Engineer: The target is a PEP-CTERM protein-sorting domain-containing protein from Pseudomonadota: MLKNFIAAALLLAATFTHNANAVAVDLELQLLADVSGSINNSEYALQLQGYSSAFRSDSVVDSILDGTIGSIAVQYIEWSSSNEQSVLVDWMLIDSEASALAFADSLDAVTRAFSSATAIGSAITFGADLFASNGFESNRQVMDISGDGARNDGENTITARDAALASGVDTINGITIGDESGLADYYQNNVLGGNNPFHIHASSFEDFSTGIELKLIREITTTTVPEPASLALLGMGLLGLGGLRRRK

The starting nanobody, numbered sequentially, is: EVQLLESGGGEVQPGGSLRLSCAASGFTLSDYWMSWYRQAPGKQREWVSTINRSGSTFYAESVKGRFTISRDNAKNTLYLQMSSLRAEDTAVYYCAKATPGERPYLIVILHYWGQGTLVTVKP

This is the structural model for those sequences.
């Protein structure tokens, strides 16, 4: 009896030390970039430069610093086939312009990890396991999946998504690139999940670079601007002239 | 109505320079991602360069180091400075405004185009 109480007390102490020392942030943001073989080197460069340029932008930095805590944690992962996932920039705290620029510099130094198949489910499973021991805590763990194709390898995407959400991932968002038929619907039905998920569709990697700043601002400000009026103001600003028509 | 008016095209010798302009009206240019595209005869339209809202610039590999995109917010005008021009740069050049179009759960990047300006690099 006494040995069992001592063992339980030691286990509780171990768990307390791990949890009590986590750094609180507004958002834990995981970037999972598809680097499958259909993505050529120029397209890869545009994708990577899109991310790094966004973290250099005043709009993204100001969104981070205007949060309740004023910081986020960010990780960058490249993925391809079922056994191909690599953390190329591990979790970094961003709490200043200088730390945002340091993350952008780390992205610019990345060498492409893979160029094979498209195992979205395996990537989700890999990424979901990396939140619990990252040394940060927040009310919002977000996976951000980019891709130019539907799953053709690895774990079932819906099964992996549902398991990730059950493990504590708050939201899985997506960005799809290219003109594969049904790709946006595939992401909506199989990849997106959790609280208020959203998806960007771009017809080419040039549009990925253009839209990524918008995507990151929305992901960052959702945890820091809970008031509907503030979100409406941001949305109206992004839409510009609300009655604007697509012509020609 | 959104309007984009390109100008500054013309004929030039190989190795020469041109500066293209795109006068924007109906919107504030710095609130949007702005791009240059080009289309050679019989070819598909191809991307040349983009400047985002924060002023970061992006270039197609074929023009990197030779072309510079910029904007003048006071004049609401986009520019493309082209140098070291080659025969393969011969095309109609288009100014484009990228606009996020929102739907439930989905954002689609939409483009508004000008009518273009012709650049001809002589053989």
């Amino acid at each position: 009896m006494l040995k069992n109480f001592i063992a339980a007390a030691l286990l509780l102490a171990a768990t307390f030390t791990h949890n009590a020392n986590a750094v609180a942030v507004d958002l834990e943001l995981q970037l999972l970039a598809d680097v499958s073989g259909s993505i050529n080197n120029s397209e890869y460069a545009l994708q990577l430069q899109g991310y790094s340029s966004a973290f250099r932008s005043d709009s993204v930095v100001d969104s981070i610093l205007d949060g309740t805590i004023g910081s986020i944690a960010v990780q960058y992962i490249e993925w391809s086939s079922s056994n191909e996932q690599s953390v190329l920039v591990d979790w970094m705290l961003i709490d200043s312009e200088a730390s945002a620029l340091a993350f952008a510099d780390s992205l610019d130094a990345v060498t492409r990890a893979f160029s094979s198949a498209t195992a979205i489910g395996s990537a989700i499973t890999f990424g979901a396991d990396l939140f619990a021991s990252n040394g940060f805590e927040s009310n919002r763990q977000v996976m951000d999946i980019s891709g130019d194709g539907a799953r053709n390898d690895g774990e079932n995407t819906i099964t992996a998504r549902d398991a990730a959400l059950a493990s504590g991932v708050d939201t899985i968002n997506g960005i799809t690139i290219g003109d594969e038929s049904g790709l946006a619907d595939y992401y909506q039905n199989n990849v997106l999940g959790g609280n208020n998920p959203f998806h960007i569709h771009a017809s080419s990697f040039e549009d990925f670079s253009t839209g990524i700043e918008l995507k990151l601002i929305r992901e960052i400000t959702t945890t820091t601007v809970p008031e509907p009026a503030s979100l409406a103001l941001l949305g109206m600003g992004l839409l510009g002239l609300g009655g604007l028509r697509r012509r020609k | 109505e959104v309007q984009l008016l390109e100008s500054g095209g013309g004929e030039v010798q190989p190795g020469g320079s041109l500066r293209l302009s795109c006068a924007a009206s109906g919107f504030t240019l710095s609130d949007y991602w702005m791009s240059w595209y080009r289309q050679a005869p019989g070819k598909q339209r191809e991307w040349v360069s983009t400047i985002n809202r924060s002023g970061s610039t992006f270039y197609a590999e074929s023009v990197k180091g030779r072309f510079t995109i910029s904007r003048d917010n006071a004049k609401n005008t986009l520019y493309l400075q082209m140098s070291s021009l080659r025969a393969e740069d011969t095309a109609v050049y288009y100014c484009a405004k990228a606009t996020p179009g929102e739907r439930p759960y989905l954002i689609v990047i939409l483009h508004y185009w000008g009518q273009g300006t012709l650049v001809t690099v002589k053989p």

Analyst: All structures and binding outcomes here are computed predictions, not measurements.

Engineer: What does Glu102Tyr do in the binder's CDR3?

Analyst: Glu102 forms a salt bridge with target Arg218. The variant comes out far behind in the prediction. It has no reliable pose, so lost charge pairing is only a possible cause.

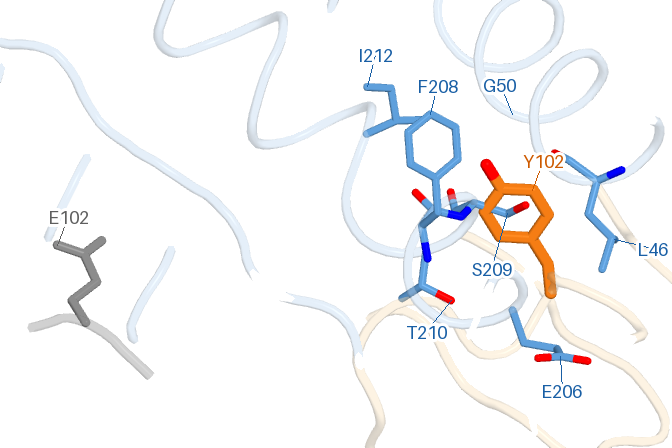
Glu102Tyr overlaid on the parent pose, with the old side chain gray, the new orange, and target residues, including Glu206 and Ser209, blue. Only one of the repeated predictions is pictured each time, with dashes for its possible hydrogen bonds; the text counts only contacts that most of the models share.

Engineer: And Arg53Tyr in CDR2?

Analyst: Arg53 grazes target Glu213, Leu214 and Ile217. Predicted binding is reduced. Tyrosine's placement is uncertain, but a positive charge near Glu213 may matter.

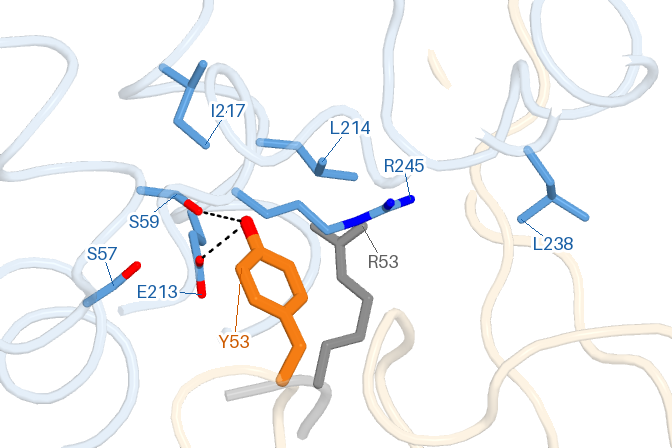
Arg53Tyr with target Glu213, Leu214 and Ile217.

Engineer: What about Lys97Ile in CDR3?

Analyst: Lys97 has no consistent target contact. The mutation is computed to be strongly unfavorable. No dependable pose emerges, and the contacts don't explain the loss.

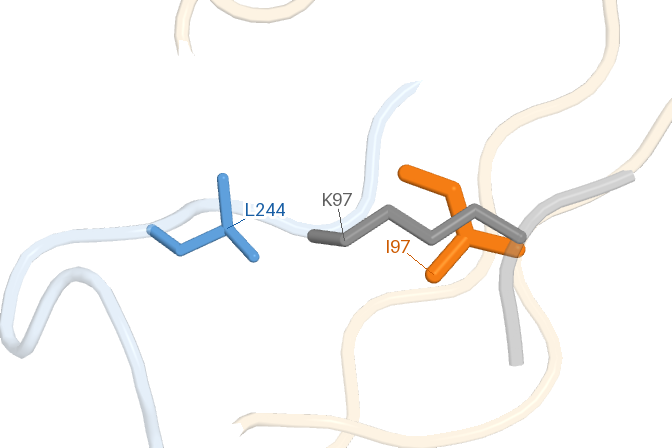
Lys97Ile overlaid on the parent pose, with target Leu244.

Engineer: How do Trp33Phe in CDR1 and Pro100Leu in CDR3 fare?

Analyst: Both original residues touch target Leu214; Trp33 also rests against target Thr210 and hydrogen-bonds to its backbone. The pair greatly outperforms in silico and becomes the parent sequence. Phe33 meets target Ser209, Thr210 and Glu213, while Leu100 keeps Leu214. Binder Ile109 gains target Gly211, though Glu102 loses its salt bridge. The smaller ring may fit this helix better, but neither mutation is isolated.

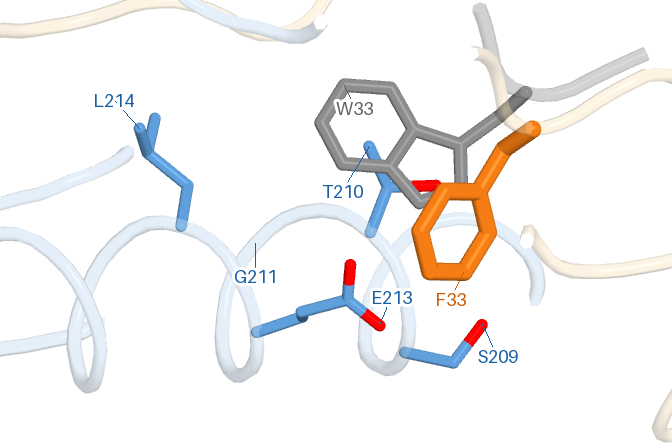
Trp33Phe with target Ser209, Thr210 and Glu213.

Engineer: And Phe33His with Leu110Thr?

Analyst: Phe33 lies against that helix; Leu110, in CDR3, has no regular target partner. Predicted binding is essentially unchanged, so the parent sequence stays. His33 hydrogen-bonds to target Glu213 and binder Ser54 meets target Ser57, perhaps offsetting lost packing at target Ser209 and Gly211.

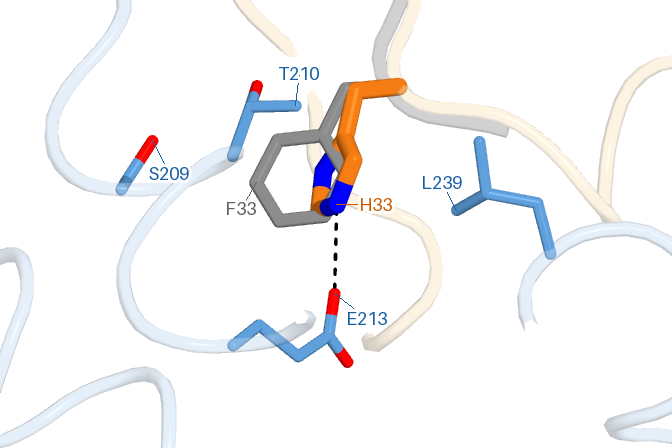
Phe33His with target Thr210 and Glu213.

Engineer: What does Thr57Pro do in CDR2?

Analyst: Thr57 brushes target Gln49. Predicted binding is improved, and the mutation is kept. The binder shifts, and Pro57's backbone hydrogen-bonds to Gln49. Proline's rigidity may favor a suitable loop shape.

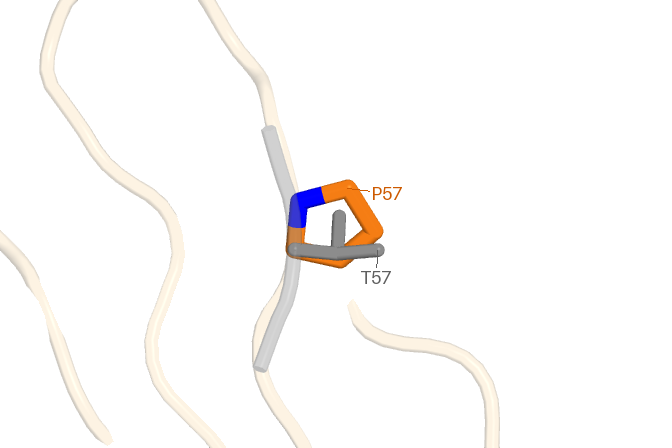
Thr57Pro, with no target residue close enough to draw.

Engineer: How about Ser54Asp with Phe58Arg, both in CDR2?

Analyst: Ser54 skims target Ser57 and Asp58, while Phe58 presses against target Gln49 and Ser209. This variant underperforms in silico. In a shifted pose, Asp54 has no lasting contact, Arg58 keeps only Gln49, and binder Pro57 loses its hydrogen bond. Lost aromatic packing or repulsion from target Asp58 could be responsible.

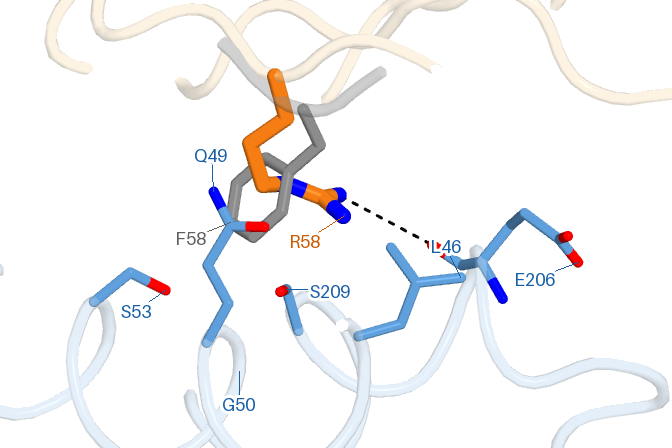
Phe58Arg with target Gln49 and Ser209.

Engineer: And Asp31Leu with Phe58Thr?

Analyst: Asp31, in CDR1, has no stable contact; Phe58 spans target Gln49 and Ser209. Predicted binding is sharply reduced. Leu31 stays unengaged and Thr58 reaches only Gln49. The binder moves, gaining contacts elsewhere but losing Pro57's hydrogen bond and Arg53's salt bridge to target Glu213. Threonine may be too small to replace the ring.

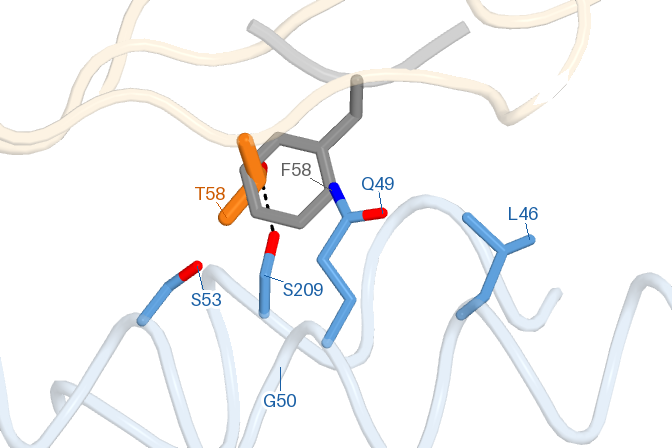
Phe58Thr with target Gln49 and Ser209.

Engineer: What of Arg53Trp with Phe58Leu?

Analyst: Arg53 pairs with target Glu213 and hydrogen-bonds to target Ser59; Phe58 sits as before. Together they are predicted to destabilize the complex severely. The pose changes, with Trp53 against target Ser59, Glu213, Leu214 and Ile217, and Leu58 retaining only target Gln49. The added packing apparently cannot replace the lost charge pair and phenyl ring.

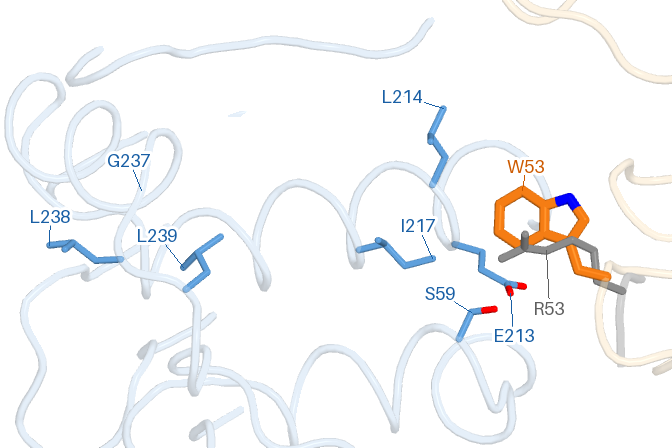
Arg53Trp with target Ser59, Glu213 and Ile217.

Engineer: And Pro57Thr with Tyr105Gly?

Analyst: Both positions hydrogen-bond through their backbones, Pro57 to target Gln49 and CDR3's Tyr105 to target His199. The prediction is about level, and neither mutation is kept. The pose shifts and Thr57 merely brushes Gln49, but Gly105 preserves the His199 bond, suggesting that this bond needs no side chain. The contacts don't explain why undoing proline carries no net cost here.

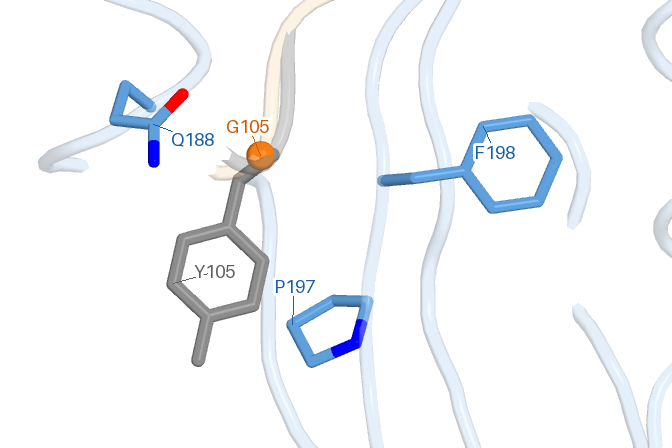
Tyr105Gly with target Gln188, Pro197 and Phe198.

Engineer: What happens with Leu106Arg and Ile109His in CDR3?

Analyst: Leu106 leans on target His199. Ile109 nestles among target Ile200, Ala202, Asp207, Thr210 and Gly211, pairing backbones with His201. The variant comes out far behind in the prediction, without a trustworthy pose. Polar replacements probably disrupt packing along this target strand.

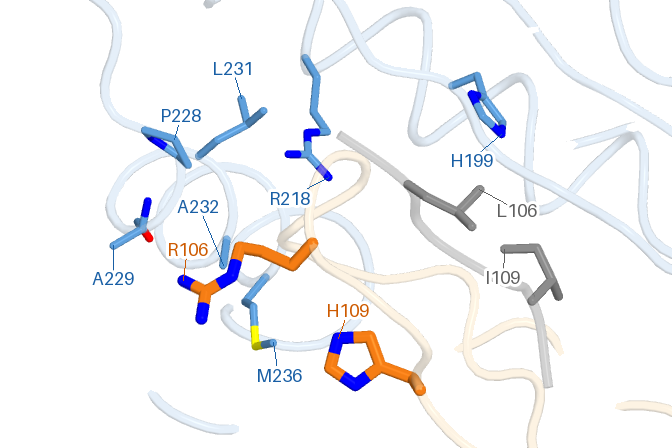
Leu106Arg and Ile109His overlaid on the parent pose, with target His199 and Arg218.

Engineer: And Tyr32Ser with Pro57Glu?

Analyst: Tyr32, in CDR1, lacks a persistent contact; Pro57 bonds to target Gln49. Predicted binding hardly changes, and the parent sequence stands. In a shifted pose, Ser32 grazes target Gly240, while binder Asn52 and Phe58 gain target Ser53 and Leu46, respectively. Glu57 keeps the backbone bond, so proline seems not to be essential for it.

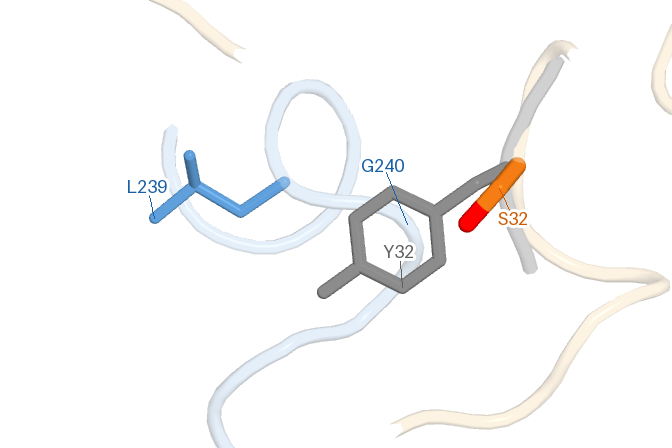
Tyr32Ser with target Leu239 and Gly240.

Engineer: How about Phe33Arg with Ile109Glu?

Analyst: Phe33 covers target Ser209, Thr210 and Glu213; Ile109 sits between the target's strand and helix. The pair is computed to be highly unfavorable. No pose is convincing, but burying glutamate near target Asp207 would plausibly be costly, and Arg33 may contribute.

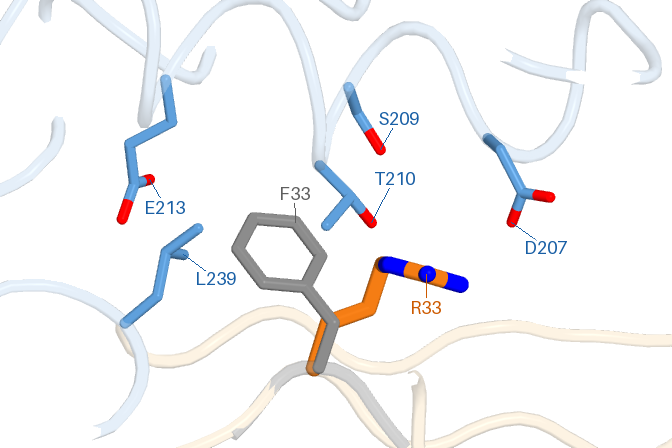
Phe33Arg overlaid on the parent pose, with target Thr210 and Glu213.

Engineer: What do Ser56Ile in CDR2 and Val108Ile in CDR3 do?

Analyst: Ser56 has no settled contact, and Val108 lightly touches target His201. This variant comes out ahead in the prediction and becomes the parent sequence. Ile56 now lies against target Ser53 and Arg56, while Ile108 still only grazes His201. The new helix packing is the likelier cause, though the mutations aren't separated.

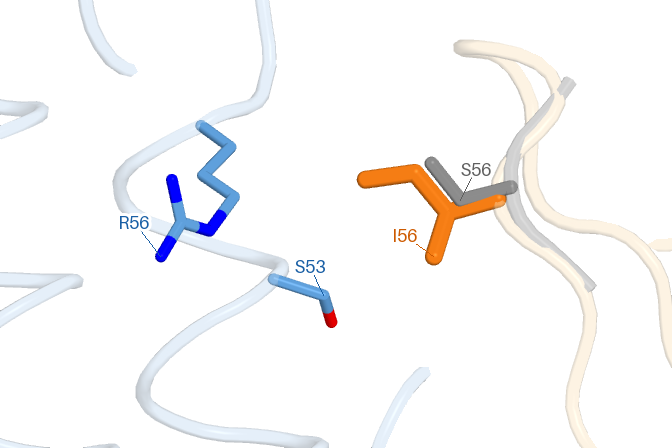
Ser56Ile with target Ser53 and Arg56.

Engineer: And Phe27Asp in CDR1 with Thr50Ser in CDR2?

Analyst: Phe27 makes no sustained contact; Thr50 skims target Glu206. The variant roughly ties in silico and isn't retained. Neither new residue engages the target consistently, which may explain the indifference.

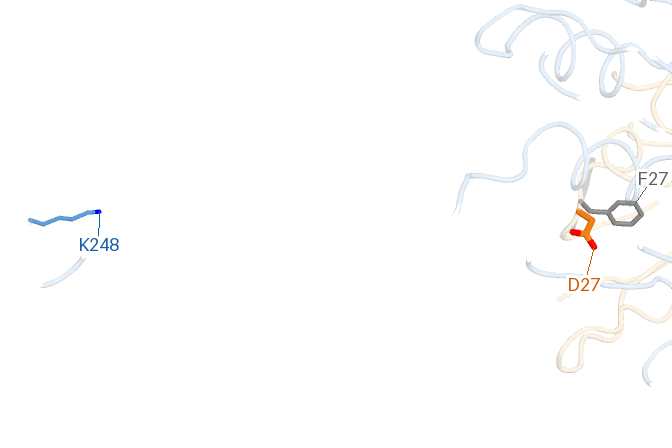
Phe27Asp with target Lys248.

Engineer: Which design is best overall?

Analyst: The one carrying Trp33Phe, Ser56Ile, Thr57Pro, Pro100Leu and Val108Ile, predicted to bind far better than the start: EVQLLESGGGEVQPGGSLRLSCAASGFTLSDYFMSWYRQAPGKQREWVSTINRSGIPFYAESVKGRFTISRDNAKNTLYLQMSSLRAEDTAVYYCAKATLGERPYLIIILHYWGQGTLVTVKP

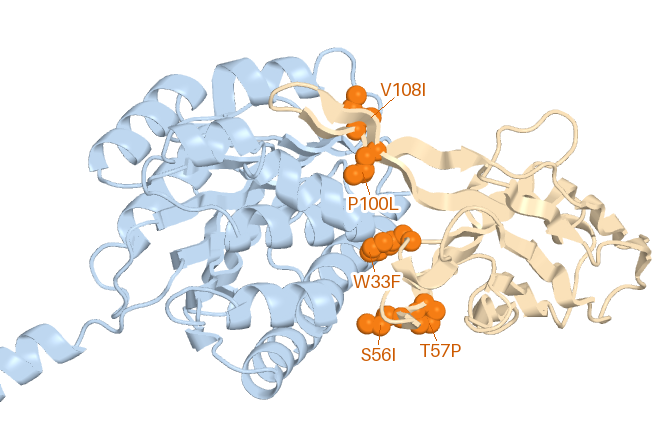
The final complex, with the target pale blue, the binder pale orange, and side chains differing from the start as orange spheres.

Engineer: What does this target want from a binder?

Analyst: The predictions favor a CDR3 that pairs backbones with target His199 and His201 and supplies hydrophobic side chains at binder positions 106, 107 and 109. Around it, binder Glu102 pairs with target Arg218, and binder His111 with target Asp207.

Against the target's helices, they favor a binder with a compact ring at 33, phenylalanine at 58, nonpolar packing from Trp47, Ile56 and Leu100, and Arg53 facing target Glu213. Binder positions 57 and 105 bond through their backbones and appear more tolerant.

They disfavor tyrosine at binder positions 53 and 102, and isoleucine at 97. Judging only from paired mutations, they also argue against losing the ring at 58 or putting charged or polar side chains at 106 and 109.